Side-chain swaps in a minibinder against PtsN

The starting design was a helical minibinder of 82 residues, modelled with its third helix lying against the bacterial PTS IIA-like nitrogen-regulatory protein PtsN. All structures and binding effects described here were computed, and none was measured.

Target sequence: MSILSLLSSDRVFNNLEGGSKKRTLEIISEHLAQSHSDLAEEAVFSGLINRERLGSTGIGDGVAIPHCRLPGLQEAVGVFVRLATPVDFDAIDNRPVDLMFFLLVPEDACDQHLATLGALAEAFSKEENRNKMRSAASDSELMQILESTFN

Starting design: SEEERVQRDARRAMAVLTKPEELDADKEVFLKLIERAQEVLRQPNLDRDLAGAARFMQRVALMILQDIDPEAYERARRLINQ

Predicted starting complex, target first:
Amino acid sequence: MSILSLLSSDRVFNNLEGGSKKRTLEIISEHLAQSHSDLAEEAVFSGLINRERLGSTGIGDGVAIPHCRLPGLQEAVGVFVRLATPVDFDAIDNRPVDLMFFLLVPEDACDQHLATLGALAEAFSKEENRNKMRSAASDSELMQILESTFN
Amino acid sequence: SEEERVQRDARRAMAVLTKPEELDADKEVFLKLIERAQEVLRQPNLDRDLAGAARFMQRVALMILQDIDPEAYERARRLINQ
């Protein structure tokens, strides 16, 4: 199972202006509702924010992995975001976040999403990978970097 | 070298998170991963890349504990802050 299968070119954002943690979650929720007719913006946003209330998904070094289970979702969906300006995310190391992988999973997903979170974190744990992601000049270049990172 | 061996062992421990057949969503698995990361982080003259890998392994295990057992998460977080 490849992390790349969770992404598509319309779900990779380079230099997005998020403004804040909450606003970034709203922006991505809106984009997903526009591209996935079976997802309501409010359901996506509520799922993501409710998970964040348990404790931040910011795992350090500018990285967060916002995630949640969603009723009605048929297959897992990923979104990669590089923020133009890092935002306060209450991350575990108290540093602002500029690299995000959103992971939305079906409500009946088993432990498989935990394995996906682990694979994402392993890729992000390498400073080389984070530096490449931050060097992207466009959404297209960012997708190419992700293809080489998660292959 | 000793550093290369420790890095390889840390990567193998982290790889457990990516193998669904080895995950049973039991908090003890993630507590063990957190303890292993602490052992690595306590080594003198720790390589920077290895320290990074160990910190991320620990942080991911904590994040997963929040998903499955918030009480275990709180105990683990306090242990790390010693």

Along helix 3, binder Phe56, Val60, Met63 and Ile64 covered a largely nonpolar target surface that included Ile59, Leu114, Leu117, Ala121 and Phe124. Binder Arg59 hydrogen-bonded to the target backbone, while Gln66 and Asp67 engaged target Arg51. Binder Thr18, Pro20 and Leu23, from helix 1 and the following loop, rested on the target helix spanning Leu114 to Ala119. Each mutant carried swaps in the binder and was compared with the template, the best design up to that point.

1. A53S replaced a helix 3 alanine that grazed target Ser125. Predicted affinity was essentially unchanged, and the template stayed. The serine likewise only brushed Ser125, so its hydroxyl apparently added little here.

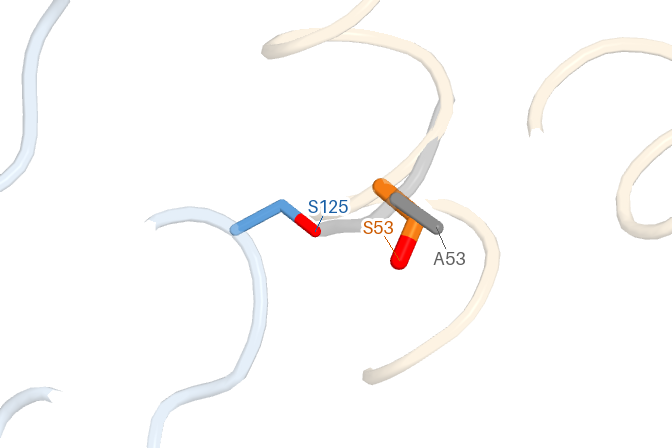
A53S beside target Ser125, with the old side chain in gray, the new one in orange and the target in blue. In every panel, a dashed line is a polar contact in that particular model; the description keeps to bonds found in a majority of the models.

2. A53S/M57K paired that swap with one at Met57, a helix 3 residue without a lasting target contact. Predicted affinity rose, and both swaps entered the template. Lys57 formed a salt bridge with target Glu122. Since A53S alone had been neutral, this charge pairing probably supplied the gain.

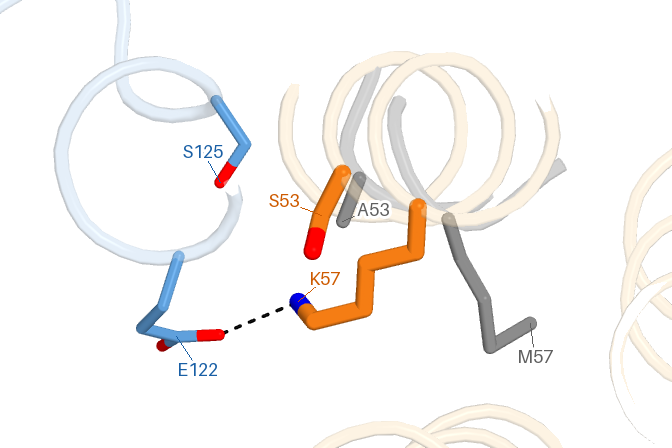
M57K and A53S with target Glu122 and Ser125.

3. S53H/D67Q changed Ser53, which skimmed target Glu122 and Ser125, and Asp67, which formed a salt bridge with target Arg51 and a hydrogen bond with His67. The mutant came out far behind in the prediction, with no reliable placement on the target. Losing the carboxylate was a plausible cause, although the bulkier histidine could have contributed.

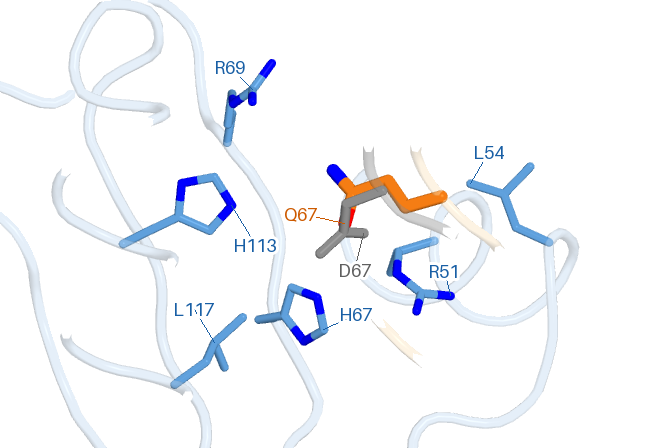
D67Q among target residues including Arg51, His67 and Arg69.

4. V60F enlarged a valine in the middle of helix 3 that lay against target Ile59, Leu117 and Ala121. This mutant came out ahead in the prediction and became the template. Phe60 contacted target Leu117, Gly118 and Ala121, and its ring probably filled space left by the small glycine and alanine.

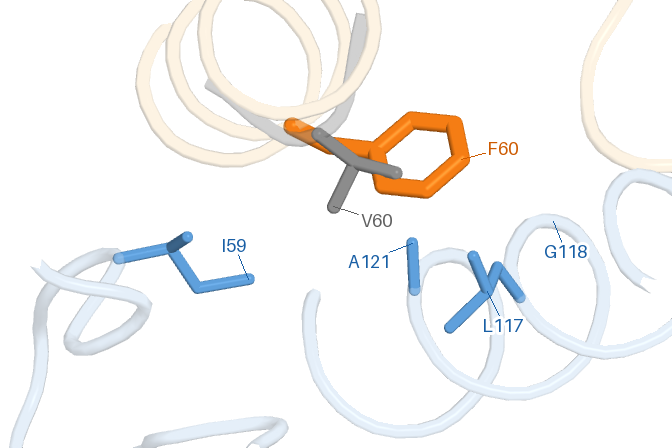
V60F with target Ile59, Leu117, Gly118 and Ala121.

5. F60V/Y73R removed that ring from the target helix and replaced Tyr73, a helix 4 residue with no persistent target partner. Predicted affinity fell. Val60 reached only target Ala121, and Arg73 found no partner either. Undoing the previous gain seemed explanation enough, though an effect of Arg73 could not be excluded.

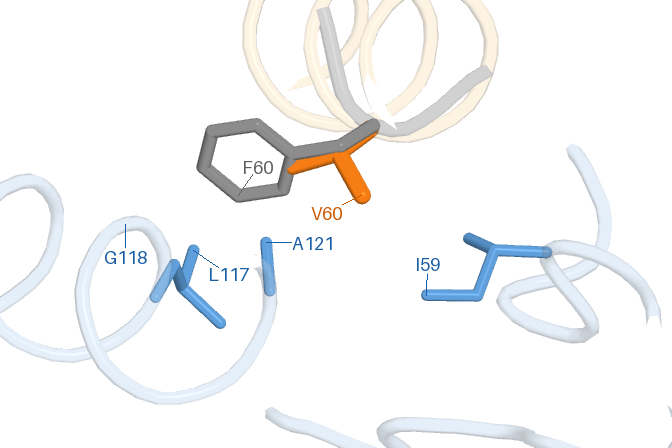
F60V with target Ile59, Leu117, Gly118 and Ala121.

6. L23H altered a loop leucine in glancing contact with target Leu114 and Gly118. The prediction put the mutant behind. His23 made no lasting contact, and binder Pro20 left target Ala115, suggesting that the more polar ring disturbed the seating of the loop.

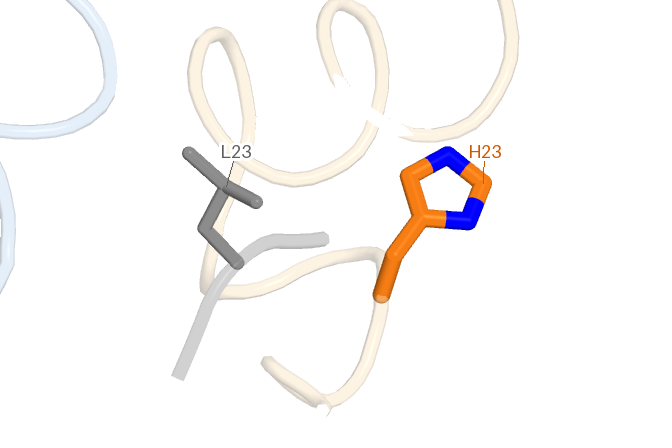
L23H, with the old binder laid onto the new pose and no target residue near enough to draw.

7. L17R/K57H changed Leu17 in helix 1, then without a steady contact, and Lys57, which paired with target Glu122 and touched Ser125. Predicted affinity dropped. Arg17 reached target Ala119, while His57 held Glu122 by a hydrogen bond. A mostly neutral histidine probably substituted poorly for the charged lysine, but the swaps were not separated.

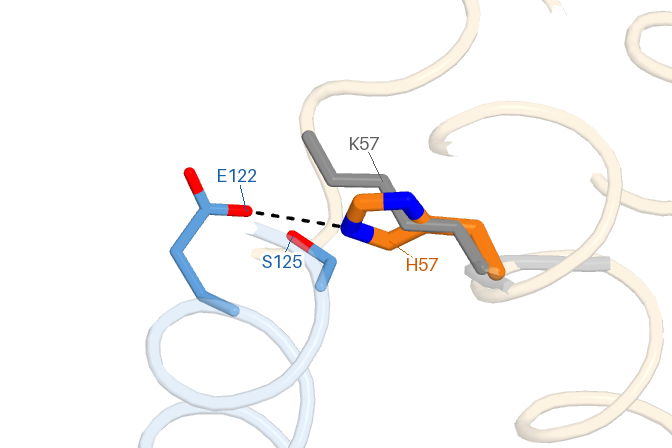
K57H with target Glu122 and Ser125.

8. L17M/F56Y combined another swap at Leu17 with one at Phe56, whose ring sat among target Ile59, Asp61, Val63, Ala121, Phe124 and Ser125. The pair came out behind in the prediction. Met17 made no steady contact, and Tyr56 retained only Ala121 and Ser125. The hydroxyl may have fitted this largely nonpolar pocket poorly, although this mutant alone could not establish that.

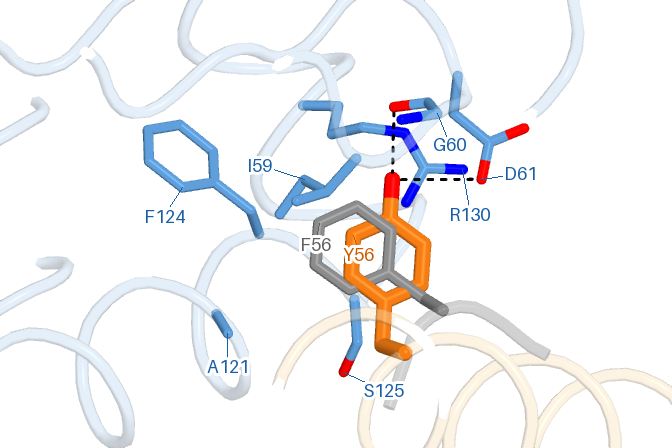
F56Y among target residues including Ile59, Ala121, Phe124 and Ser125.

9. P20F replaced the loop proline resting on target Ala115 and Ala119. Predicted affinity fell. Phe20 lay against target Gly118 and Ala121 instead, and binder Phe30 and Arg59 gained contacts with target Leu114 and Asp93, respectively. These additions did not explain the decline; proline's rigidity may have helped to shape the loop.

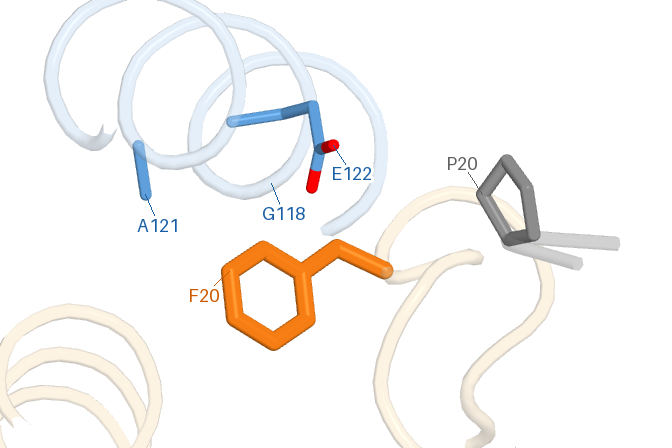
P20F with target Gly118, Ala121 and Glu122, the old binder laid onto the new pose.

10. F56Y, now alone, added a hydroxyl to the ring seated by target Ile59, Val63, Ala121 and Phe124. It came out behind in the prediction. Tyr56 hydrogen-bonded to target Asp61 and the Gly60 backbone but lost Val63 and Ala121. The new bonds apparently failed to repay the lost packing and the cost of taking a hydroxyl out of water.

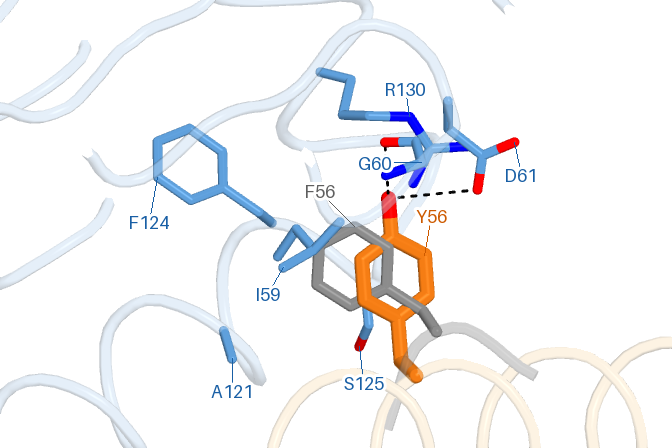
F56Y among target residues including Ile59, Gly60, Asp61 and Phe124.

11. K57D/F60V reversed the charge facing target Glu122 and shrank the residue covering target Leu117, Gly118 and Ala121. Predicted affinity fell steeply, and no dependable complex emerged. Earlier designs had docked with Val60, so repulsion between Asp57 and Glu122 probably compounded the loss of the ring.

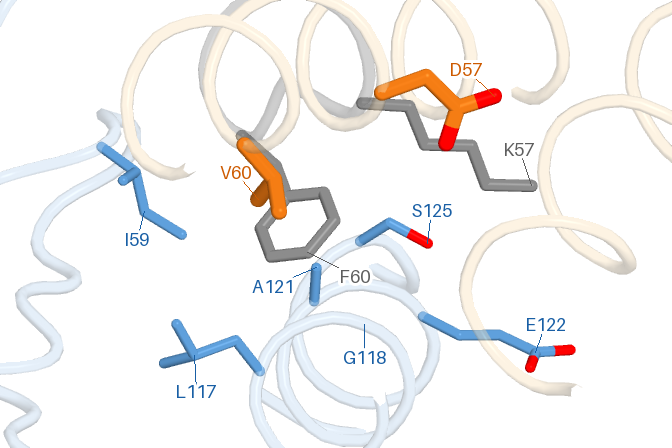
F60V and K57D with target residues including Leu117, Ala121 and Glu122.

12. F60R exchanged the same ring, on target Leu117, Gly118 and Ala121, for arginine. The prediction placed this mutant far behind and could not position it with confidence. Burying a charged group against that nonpolar patch was probably too costly.

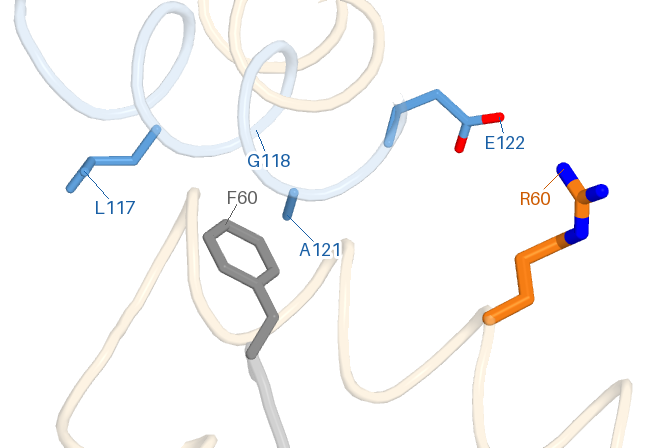
F60R laid onto the earlier design's pose, with target Leu117, Gly118, Ala121 and Glu122.

13. F56T/D67Y changed both the ring beside target Phe124 and the aspartate bonded to target Arg51 and His67. A large fall in predicted affinity followed, leaving the binding mode uncertain. Threonine was probably too small for the pocket, and tyrosine lacked the charge for a salt bridge, but their shares of the loss were unknown.

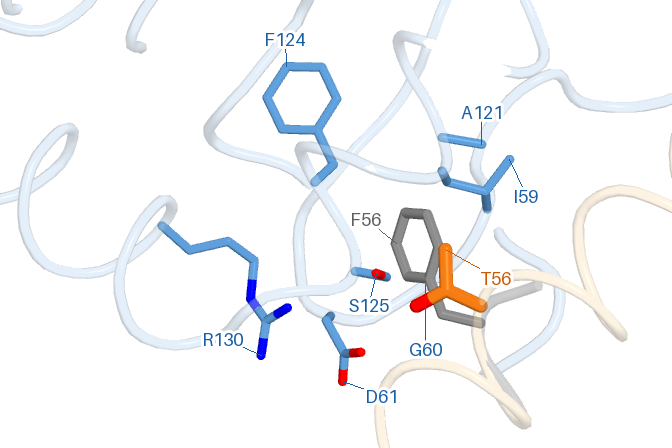
F56T among target residues including Ile59, Asp61, Ala121 and Phe124.

14. M63H replaced a helix 3 methionine that lay on target Thr57, Ile59 and His67 and hydrogen-bonded through its backbone to target Arg51. Predicted affinity fell sharply. His63 still bonded to Arg51 and touched Thr57 and His67, but lost Ile59. A rigid, polar ring seemed a poor substitute for a flexible, nonpolar chain.

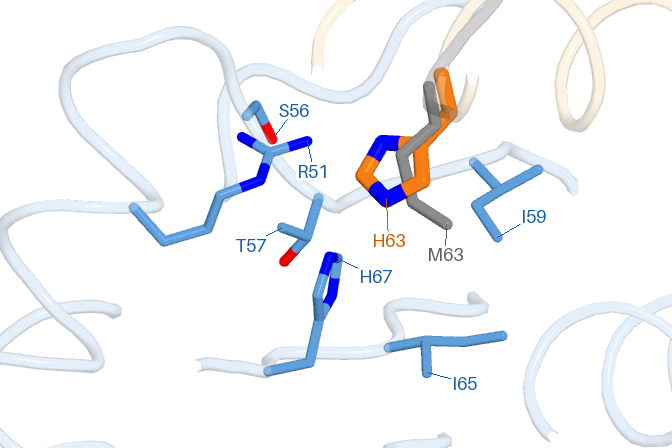
M63H with target residues including Arg51, Thr57, Ile59 and His67.

15. V29E/S53A altered Val29 in helix 2, which had no steady target contact, and Ser53, which in this template hydrogen-bonded to target Ser125. The mutant came out behind in the prediction. Neither new residue engaged the target. The serine may have become useful since its neutral first appearance, or Glu29 may have unsettled the binder itself.

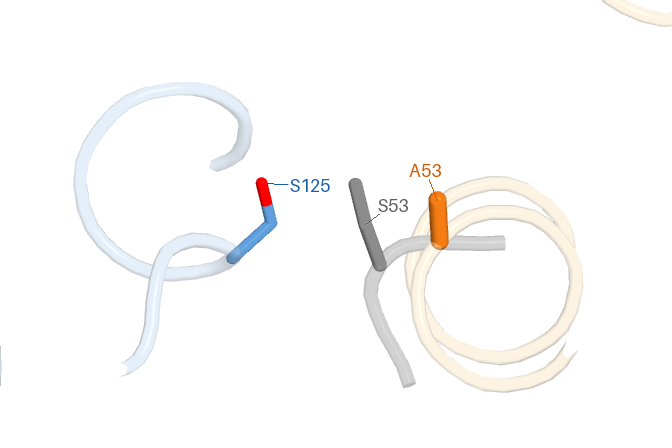
S53A beside target Ser125.

16. L23S/M63Y changed the loop leucine that brushed target Leu114 and Gly118, and the methionine on target Thr57, Ile59 and His67. Predicted affinity fell a long way. Ser23 had no partner, whereas Tyr63 packed widely and hydrogen-bonded to target His67 and the Ile65 backbone. Binder Asp67 lost its packing against His67, hinting at crowding, but the contacts did not clearly explain the loss, and either swap could have contributed.

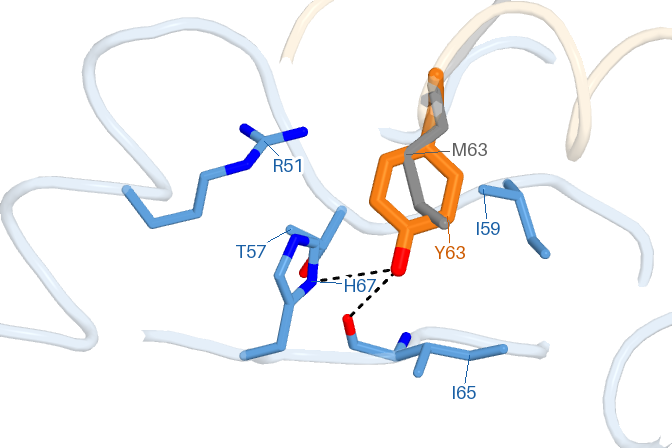
M63Y with target Arg51, Thr57, Ile59, Ile65 and His67.

17. R59K/Q66F replaced two helix 3 residues: Arg59, which paired with target Asp61 and lay on Ile59 and Ile92, and Gln66, which touched target Gly55. The pair finished far behind in the prediction. Lys59 kept both isoleucines but switched its salt bridge to target Asp93, and Phe66 met target Arg51 and Leu54. Either the redirected charge or the added bulk might have been responsible.

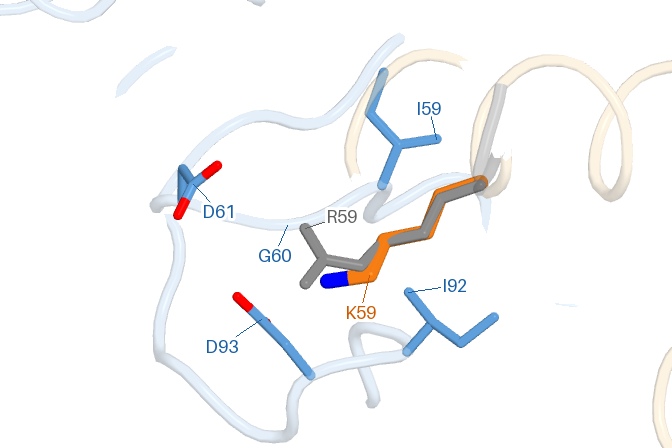
R59K with target residues including Ile59, Asp61, Ile92 and Asp93.

18. D24Q neutralized a loop aspartate in marginal contact with target Leu114. Predicted affinity rose, and the swap was kept. Gln24 only grazed target Asp111 and Leu114, so direct contacts explained little. Removing a negative charge near Asp111 may have eased repulsion.

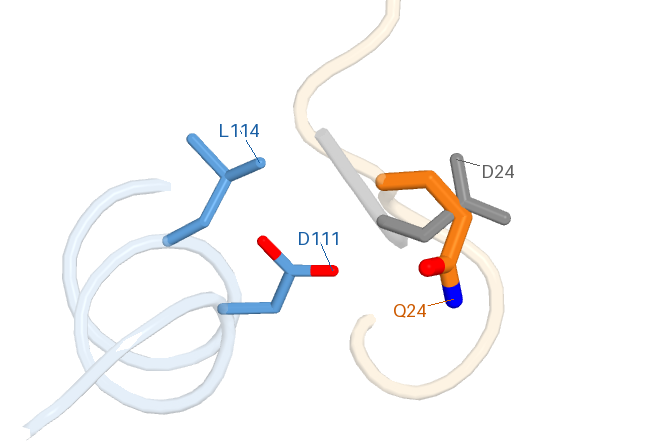
D24Q with target Asp111 and Leu114.

The best design was mutant 18, carrying D24Q/A53S/M57K/V60F. It came out far ahead of the starting design in the prediction, with a confidently modelled interface.

Final design: SEEERVQRDARRAMAVLTKPEELQADKEVFLKLIERAQEVLRQPNLDRDLAGSARFKQRFALMILQDIDPEAYERARRLINQ

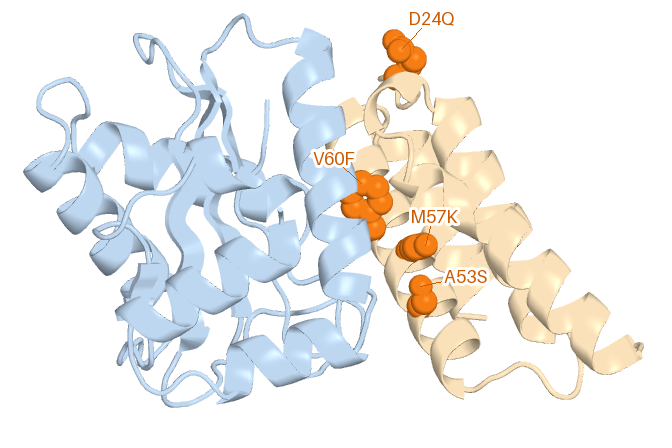
The whole final complex, with the target in pale blue, the binder in pale orange and the side chains that differ from the start as orange spheres.

The predictions favored a binder whose helix 3 presented a nonpolar centre: Phe56 in the pocket lined by target Ile59, Val63 and Phe124, Phe60 over target Leu117, Gly118 and Ala121, and a flexible Met63 against target Thr57, Ile59 and His67. Binder Ile64 extended this surface but was never varied. Around the centre they favored complementary charges, with binder Lys57 facing target Glu122, Arg59 facing target Asp61 and Asp67 facing target Arg51, although the last two were changed only alongside other swaps. At the rim, they preferred a binder loop with Pro20, Leu23 and a neutral Gln24, while the value of Ser53 remained uncertain.

The predictions disfavored a hydroxyl on the ring at binder position 56, valine or arginine at 60, and histidine at 63. Paired swaps also argued against threonine at 56, tyrosine at 63, and giving up the positive charge at 57 or the negative charge at 67. Extra hydrogen bonds did not by themselves raise predicted affinity, which appeared to depend more on close nonpolar packing bordered by matching charges.